# Reshaping a nanobody against the toxin RelE

An aspartate juts from a helix of the Bacteroidota addiction module toxin RelE, placing a negative charge beside a run of hydrophobic side chains and an exposed strand edge.

The target: MLKLNVSKTEYFEKLVKKLTKKYRNIENDIDSFLAEIENIEDLGISLGSNLYKARIKNTDNNKGKSGGYRLISYLQLKDNELTMIYIYSKSQLENISENELDNIIVETYNRQR

The starting nanobody: QVQLQESGGGLVQAGGSLRLSCAASERLSRNYIMGWFRQGPGKEREFAAAITWNQIMMYYADSVKGRFTISRDNDKNTVYLQMNSLKPDDTAVYYCAARDSSSRGWWDNADAYQYWGQGTQVTVSS

Folding the sequences together gives this model.
């Protein structure tokens, strides 16, 4: 049976705090997503290097999942750990594509480890 | 009205282990996140651990990670906290808590939990 210990980086916590100013229900949206995880496929698409990207519904806007949040997580299956490392709102992206941002996040996290 | 009741507290020497239990009086298990909080002498209540209903996701405070293990038995409406390698700083009243999916805040936010037990004392001696 799949069992994962969740953790958050300090930077992730800062991102959530900033997003909460505009999206008051972001923490509930993240919690609901995590509570529904049943298998590794539910972590979203692989970005390589054990990083995954999930789409999370933003219940504070009208754009559905396509306009919701993106959660980047790091999976260490050997240690049964899932670390939330980055979150952003797709609707707040300007002058950068989602793919470009994801690549920066992946490169930055790999370098910092 | 849902009530939570902790048990298993007591006096233990440093390095020892205890297992706490928390039983719910009613069927509370569906979609609820269960957690453990603690309050040491002269300290604010702090988060220890939480677990999802399907038992896949667990979250631990840094101070207990690797030493404490949360688990639950949904058939018995019971959540457990296995505490190993206990230290004097673990001395506290331990509270069981439950929250549903309508709550705001992270799993470590006490304000997000609607139901609370009365607490069970854990005392760790040198």
């Amino acid at each position: 049976m799949l069992k994962l210990n969740v953790s958050k980086t300090e930077y992730f916590e800062k991102l959530v705090k900033k997003l909460t100013k505009k999206y008051r229900n972001i923490e509930n949206d993240i919690d609901s997503f995590l509570a529904e995880i049943e298998n590794i496929e539910d972590l979203g698409i692989s970005l390589g290097s054990n990083l995954y990207k999930a789409r999370i519904k933003n219940t504070d806007n009208n754009k559905g999942k396509s306009g919701g949040y993106r959660l980047i997580s790091y999976l260490q299956l050997k240690d049964n750990e899932l670390t939330m490392i980055y979150i952003y709102s797709k609707s707040q992206l300007e002058n950068i594509s989602e793919n470009e941002l994801d690549n920066i996040i992946v490169e930055t996290y790999n370098r910092q480890r | 009205q849902v009530q939570l009741q902790e048990s298993g507290g007591g006096l233990v020497q440093a390095g020892g282990s205890l297992r706490l239990s928390c039983a719910a009086s009613e069927r509370l298990s569906r979609n609820y996140i269960m957690g453990w909080f603690r309050q040491g002498p002269g300290k604010e209540r702090e988060f220890a651990a939480a677990i999802t209903w399907n038992q896949i996701m667990m979250y631990y405070a840094d101070s207990v990670k690797g030493r404490f293990t949360i688990s639950r038995d949904n058939d018995k409406n019971t959540v457990y906290l296995q505490m190993n390698s206990l230290k004097p700083d673990d001395t506290a009243v331990y509270y069981c808590a439950a929250r549903d999916s309508s709550s705001r805040g992270w799993w470590d936010n006490a304000d997000a939990y609607q139901y609370w037990g009365q607490g069970t004392q854990v005392t760790v001696s040198s």

Numbering is sequential along each chain. All structures and binding outcomes here were computed rather than measured.

That aspartate, RelE Asp31, initially met the nanobody's CDR3, while CDR2 paired its backbone with RelE Leu4 and Val6. Every substitution was made in the nanobody, and each mutant was compared with its parent, the best design up to then.

## Arg99→Gly

Arg99→Gly in CDR3 yielded a binder predicted to grip RelE about as firmly as the parent. The salt bridge to target Asp31 vanished, and glycine found no lasting partner. That bridge apparently contributed little, as often happens when water competes for the charges. The parent was kept.

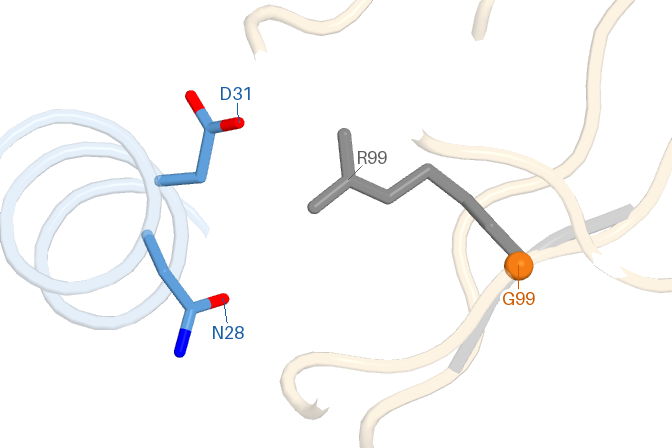
Arg99→Gly near RelE Asn28 and Asp31, with the old residue gray, the new one orange and the target's blue. Dashes in these pictures mark polar contacts in a single prediction; the text counts only contacts that most of the models share.

## Trp106→Phe

Trp106→Phe in CDR3 was predicted to leave the nanobody better able to bind, and it became the parent. The smaller ring kept target Lys8, Glu27 and Ile30, gave up Asp31, Leu34 and Met84, and reached Val16. Binder Trp107 picked up target Lys8 and Met84, suggesting that the two rings now shared this surface more comfortably.

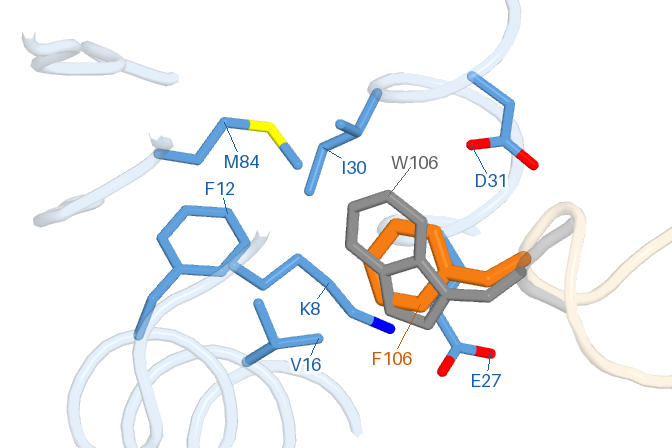
Trp106→Phe among RelE Lys8, Val16, Glu27 and Ile30.

## Gly105→Ile and Asp108→Glu

With Gly105→Ile and Asp108→Glu in CDR3, predicted binding fell sharply, and both were dropped. Residue 105 still only grazed the target helix, and Glu108 preserved the salt bridge to RelE Lys8, so the contacts do not explain the loss. The loop may need glycine's backbone freedom, but neither substitution was tested alone.

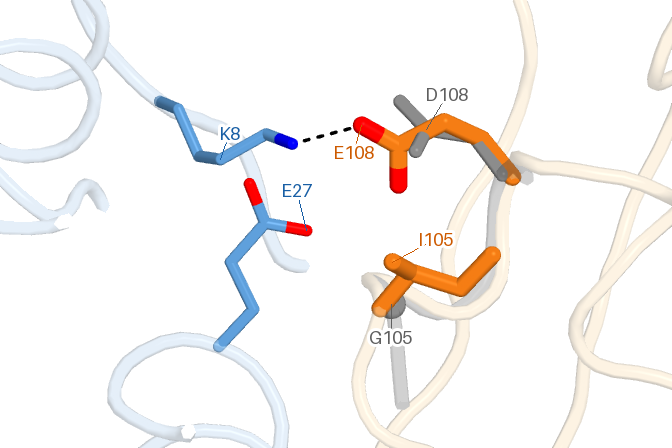
Gly105→Ile and Asp108→Glu with RelE Lys8 and Glu27.

## Asn54→Asp

For Asn54→Asp in CDR2, the computed verdict was a badly impaired binder. The hydrogen bond to the backbone of target Ile37 disappeared, and binder Thr52, Met57 and Tyr60 each lost packing. The amide probably donated that bond, which a carboxylate cannot do. Asparagine stayed.

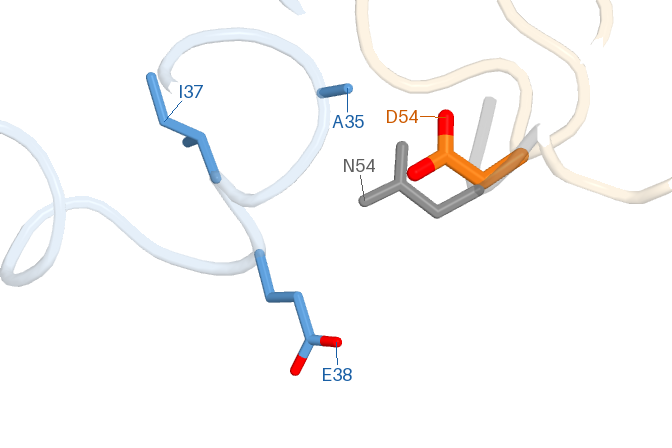
Asn54→Asp beside RelE Ala35, Ile37 and Glu38.

## Phe106→Pro

Phe106→Pro gave a binder expected to hold RelE far less firmly, and was discarded. Proline kept target Glu27 but lost Lys8, Val16 and Ile30, and CDR3 also lost polar links to target Asp31 and Asn28. Removing the aromatic ring while constraining the backbone probably unseated the loop.

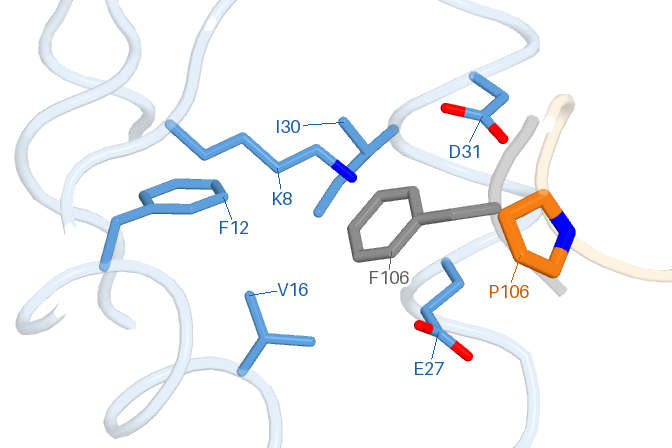
Phe106→Pro among RelE Lys8, Val16, Glu27 and Ile30.

## Thr52→Ile, Asn54→Gly, Gln55→Arg and Arg104→Trp

Together, Thr52→Ile, Asn54→Gly and Gln55→Arg in CDR2 and Arg104→Trp in CDR3 were predicted to leave the nanobody far less able to bind. The original residues had met target Ala35, Ile37, Lys3 and Asn25, respectively. The mutant could not be placed reliably, so its contacts are unknown, though losing the Asn54 amide is a plausible contributor. The parent stood.

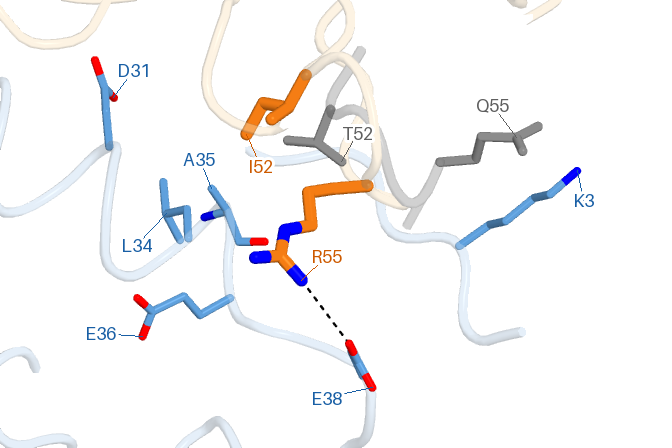
Gln55→Arg and Thr52→Ile near RelE Lys3, Leu34 and Ala35.

## Gln55→Leu and Tyr59→Asp

With Gln55→Leu and Tyr59→Asp in CDR2, modelled binding dropped steeply, and the pair was rejected. Gln55 had made a backbone hydrogen bond with target Lys3, and Tyr59 had rested on target Val6. No trustworthy arrangement emerged for the mutant. A charge against that hydrophobic strand could be costly, but this remains conjecture.

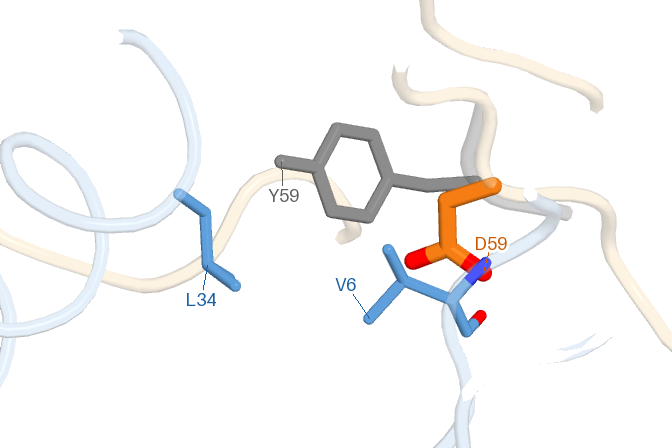
Tyr59→Asp beside RelE Val6 and Leu34.

## Met57→Ile and Arg99→Lys

Met57→Ile in CDR2 with Arg99→Lys was computed to be an improved binder, and became the parent. Ile57 kept target Leu4, Val6 and Ile37 while releasing Leu82, and binder Tyr59 gained target Leu34. Lys99 preserved the bridge to target Asp31. A β-branched residue may suit the paired strand, although the credit cannot be divided.

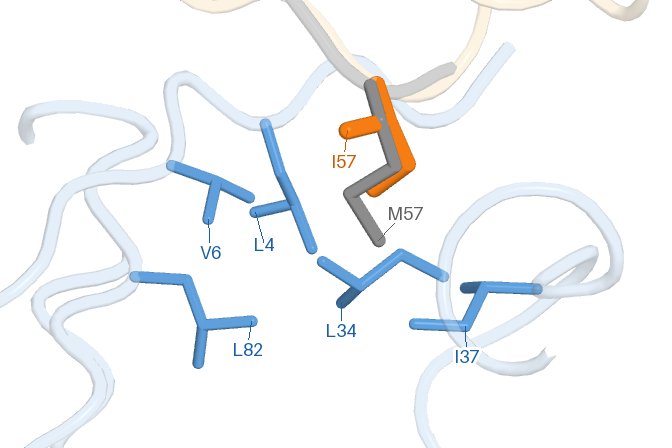
Met57→Ile among RelE Leu4, Val6, Leu34, Ile37 and Leu82.

## Ile57→Asn

Ile57→Asn produced a binder with a far weaker predicted grip, so isoleucine stayed. Asparagine still touched target Val6 and hydrogen-bonded to the Leu34 backbone, but abandoned Leu4 and Ile37. The new bond apparently could not repay the cost of putting an amide in a greasy patch.

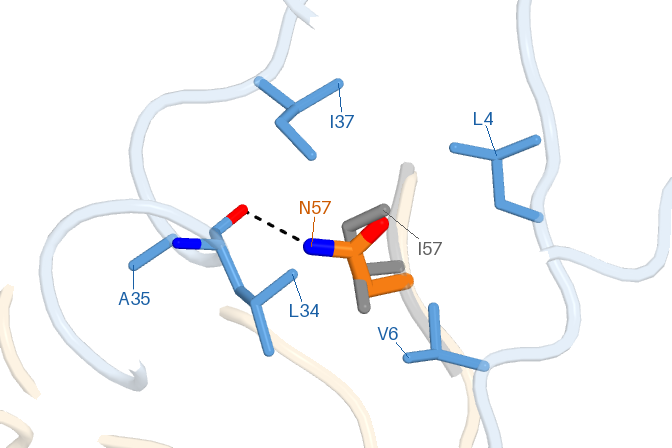
Ile57→Asn among RelE Leu4, Val6, Leu34 and Ile37.

## Asn31→Arg, Ile56→Val, Tyr59→Phe and Ser101→Val

The mutant combining Asn31→Arg, Ile56→Val, Tyr59→Phe and Ser101→Val was expected to bind better, and all four were carried forward. In CDR3, Val101 added packing on target Ser32 to an existing backbone bond. In CDR2, Val56 shed target Glu38 but kept Leu2, Ile37 and the strand pairing, while Phe59 held target Val6 and Leu34 without a hydroxyl. Binder residue 31, in CDR1, had no stable contact before or after. No single substitution can claim the gain.

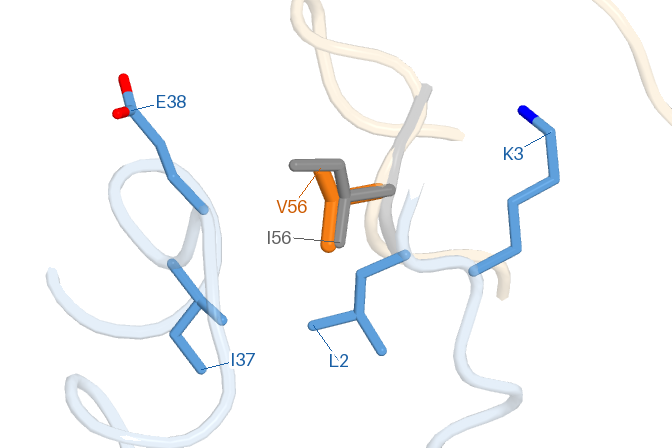
Ile56→Val beside RelE Leu2, Lys3, Ile37 and Glu38.

## Val56→Met, Val101→Leu, Phe106→Asn and Trp107→Ala

With Val56→Met, Val101→Leu, Phe106→Asn and Trp107→Ala in place, predicted binding plunged, and none was kept. Met56 traded target Ile37 for Met1 and Glu38, and Leu101 moved from target Ser32 to Asp31 and Ala35. Asn106 held only target Glu27, while Ala107 lost target Lys8, Leu34 and Met84. Stripping both rings seems the likeliest cause, though it was not isolated.

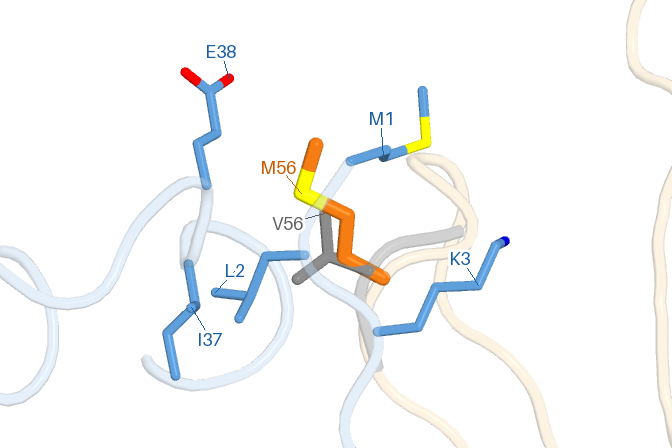
Val56→Met near RelE Met1, Leu2, Ile37 and Glu38.

## Ile57→Leu

For Ile57→Leu, the prediction was a roughly equivalent binder, so the parent remained. Leucine covered target Leu4, Val6 and Ile37 as before and added Leu34. Hydrophobic character therefore seemed to matter more here than β-branching.

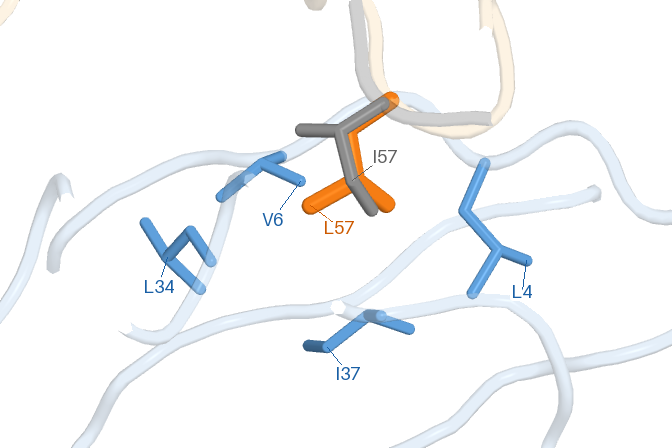
Ile57→Leu among RelE Leu4, Val6, Leu34 and Ile37.

## Lys99→Arg and Ser103→Met

Lys99→Arg with Ser103→Met in CDR3 yielded a binder modelled to grip about as firmly as the parent, which was retained. Arginine made the same bridge to target Asp31, and methionine, like serine, merely brushed target Asn28. Either positive side chain appeared acceptable at 99.

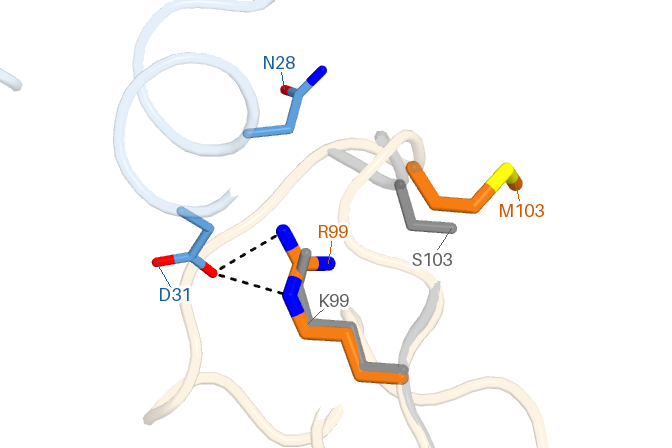
Lys99→Arg and Ser103→Met with RelE Asn28 and Asp31.

## Ser103→Val

Ser103→Val was predicted to leave the nanobody about as able to bind, and was not adopted. Valine also only skimmed target Asn28, suggesting that this position lies too far out for its side chain to matter much.

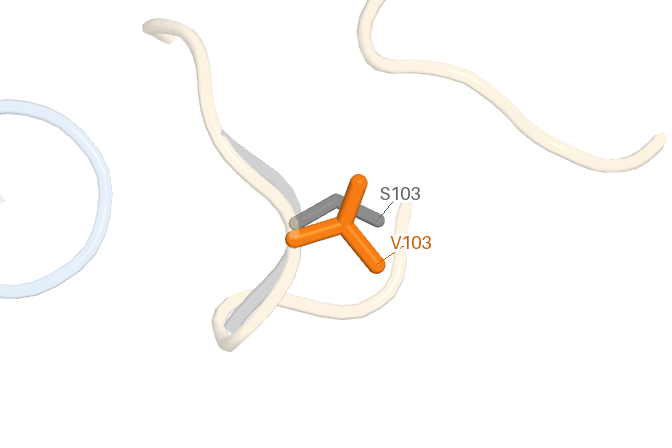
Ser103→Val, with no RelE residue close enough to draw.

## Thr52→Met, Val56→Glu, Ile57→Met and Phe59→Tyr

With Thr52→Met, Val56→Glu, Ile57→Met and Phe59→Tyr in CDR2, computed binding fell, and the parent stood. Met52 added target Leu34, Tyr59 lost it, and Met57 kept isoleucine's partners. Glu56 left target Leu2 and Ile37 for Lys3, and binder Asn54, Gln55 and Val101 lost their hydrogen bonds. A charge at 56 may have disturbed the loop, but so might the added bulk at 52.

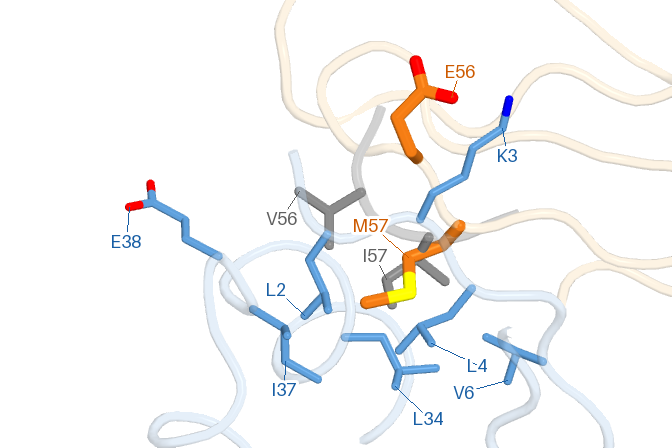
Val56→Glu and Ile57→Met near RelE Leu2, Lys3, Leu4, Val6 and Ile37.

## Arg30→Phe, Ile33→Arg, Phe59→Ile and Asp108→Glu

The computed verdict on Arg30→Phe, Ile33→Arg, Phe59→Ile and Asp108→Glu was an impaired binder, which was set aside. In CDR1, residue 30 remained without a steady partner, while Arg33 added a salt bridge and hydrogen bond to target Asp31. Glu108 still paired with target Lys8. Ile59, however, lost target Leu34 and scarcely reached Val6, which may have outweighed the polar gains.

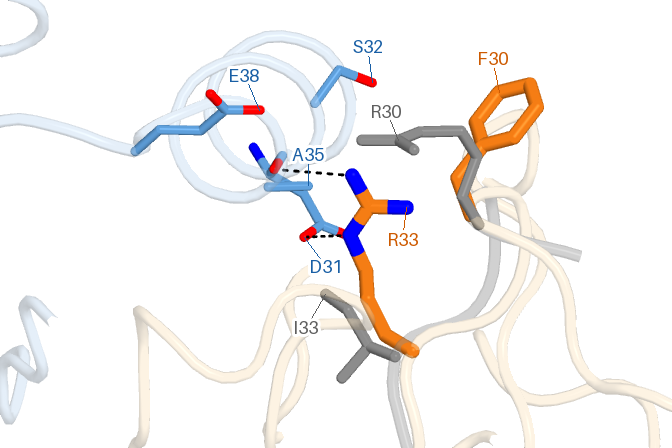
Ile33→Arg and Arg30→Phe with RelE Asp31, Ser32, Ala35 and Glu38.

## Met58→Thr

Met58→Thr in CDR2 gave a binder with much the same predicted grip, and methionine was kept. Threonine lost the packing on target Lys3 but preserved the backbone bonds to Leu4 and Val6. This position probably works chiefly through its main chain.

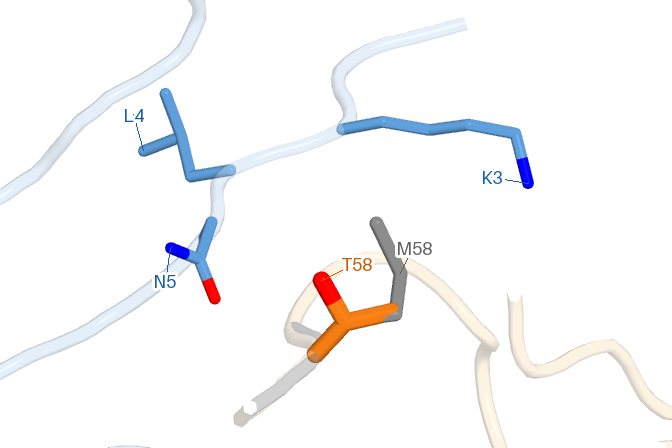
Met58→Thr alongside RelE Lys3, Leu4 and Asn5.

## Phe59→Thr, Gly105→Tyr, Phe106→Met and Asp108→Asn

Phe59→Thr, Gly105→Tyr, Phe106→Met and Asp108→Asn together were expected to leave the nanobody less able to bind, and were not kept. Thr59 exchanged ring packing for a hydrogen bond to the target Val6 backbone, and Tyr105 stayed peripheral. Met106 lost target Lys8 and Val16 while gaining Asp31, and Asn108 gave up the salt bridge to target Lys8. Any of these losses could have contributed.

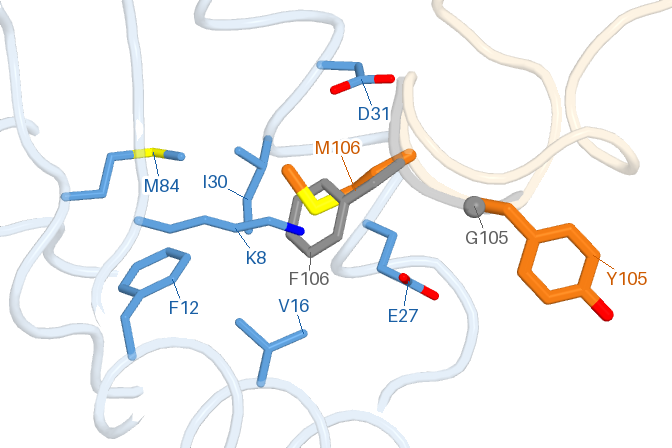
Phe106→Met and Gly105→Tyr near RelE Lys8, Val16, Glu27, Ile30 and Asp31.

## The resulting design and what RelE wants

The best design carried Asn31→Arg, Ile56→Val, Met57→Ile, Tyr59→Phe, Arg99→Lys, Ser101→Val and Trp106→Phe. It was predicted to bind far better than the start, with a confidently modelled interface.

Its sequence: QVQLQESGGGLVQAGGSLRLSCAASERLSRRYIMGWFRQGPGKEREFAAAITWNQVIMFYADSVKGRFTISRDNDKNTVYLQMNSLKPDDTAVYYCAAKDVSSRGFWDNADAYQYWGQGTQVTVSS

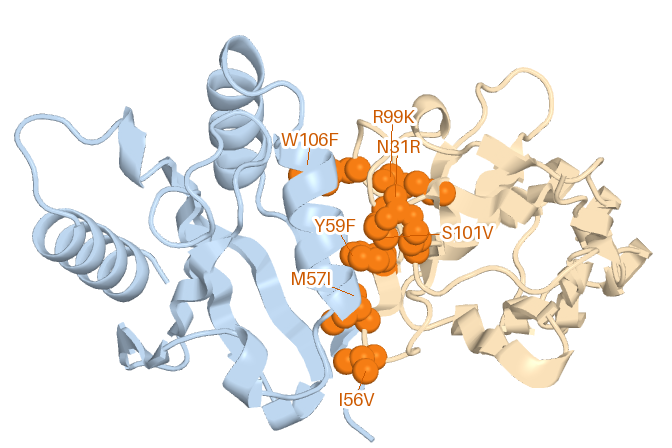
The final complex, with RelE pale blue, the nanobody pale orange and side chains that differ from the start as orange spheres.

The predictions favor a CDR2 whose backbone at 56 and 58 pairs with RelE Leu4 and Val6. Around that pairing, they favor asparagine at 54 for the target Ile37 backbone, a small hydrophobe at 56, isoleucine or leucine at 57, and an aromatic ring at 59 over target Val6 and Leu34.

In CDR3, they favor phenylalanine at 106 against target Val16 and Ile30. The best design also kept Trp107 on target Leu34 and Met84, flanked by Gly105 and Asp108, though these three were only changed in combinations. Binder side chains at 58, 99 and 103 appeared tolerant.

The predictions argue against aspartate at 54, proline at 106, and trading hydrophobic packing at 57, 59 or 106 for polar contacts, since no mutant that made that trade matched its parent.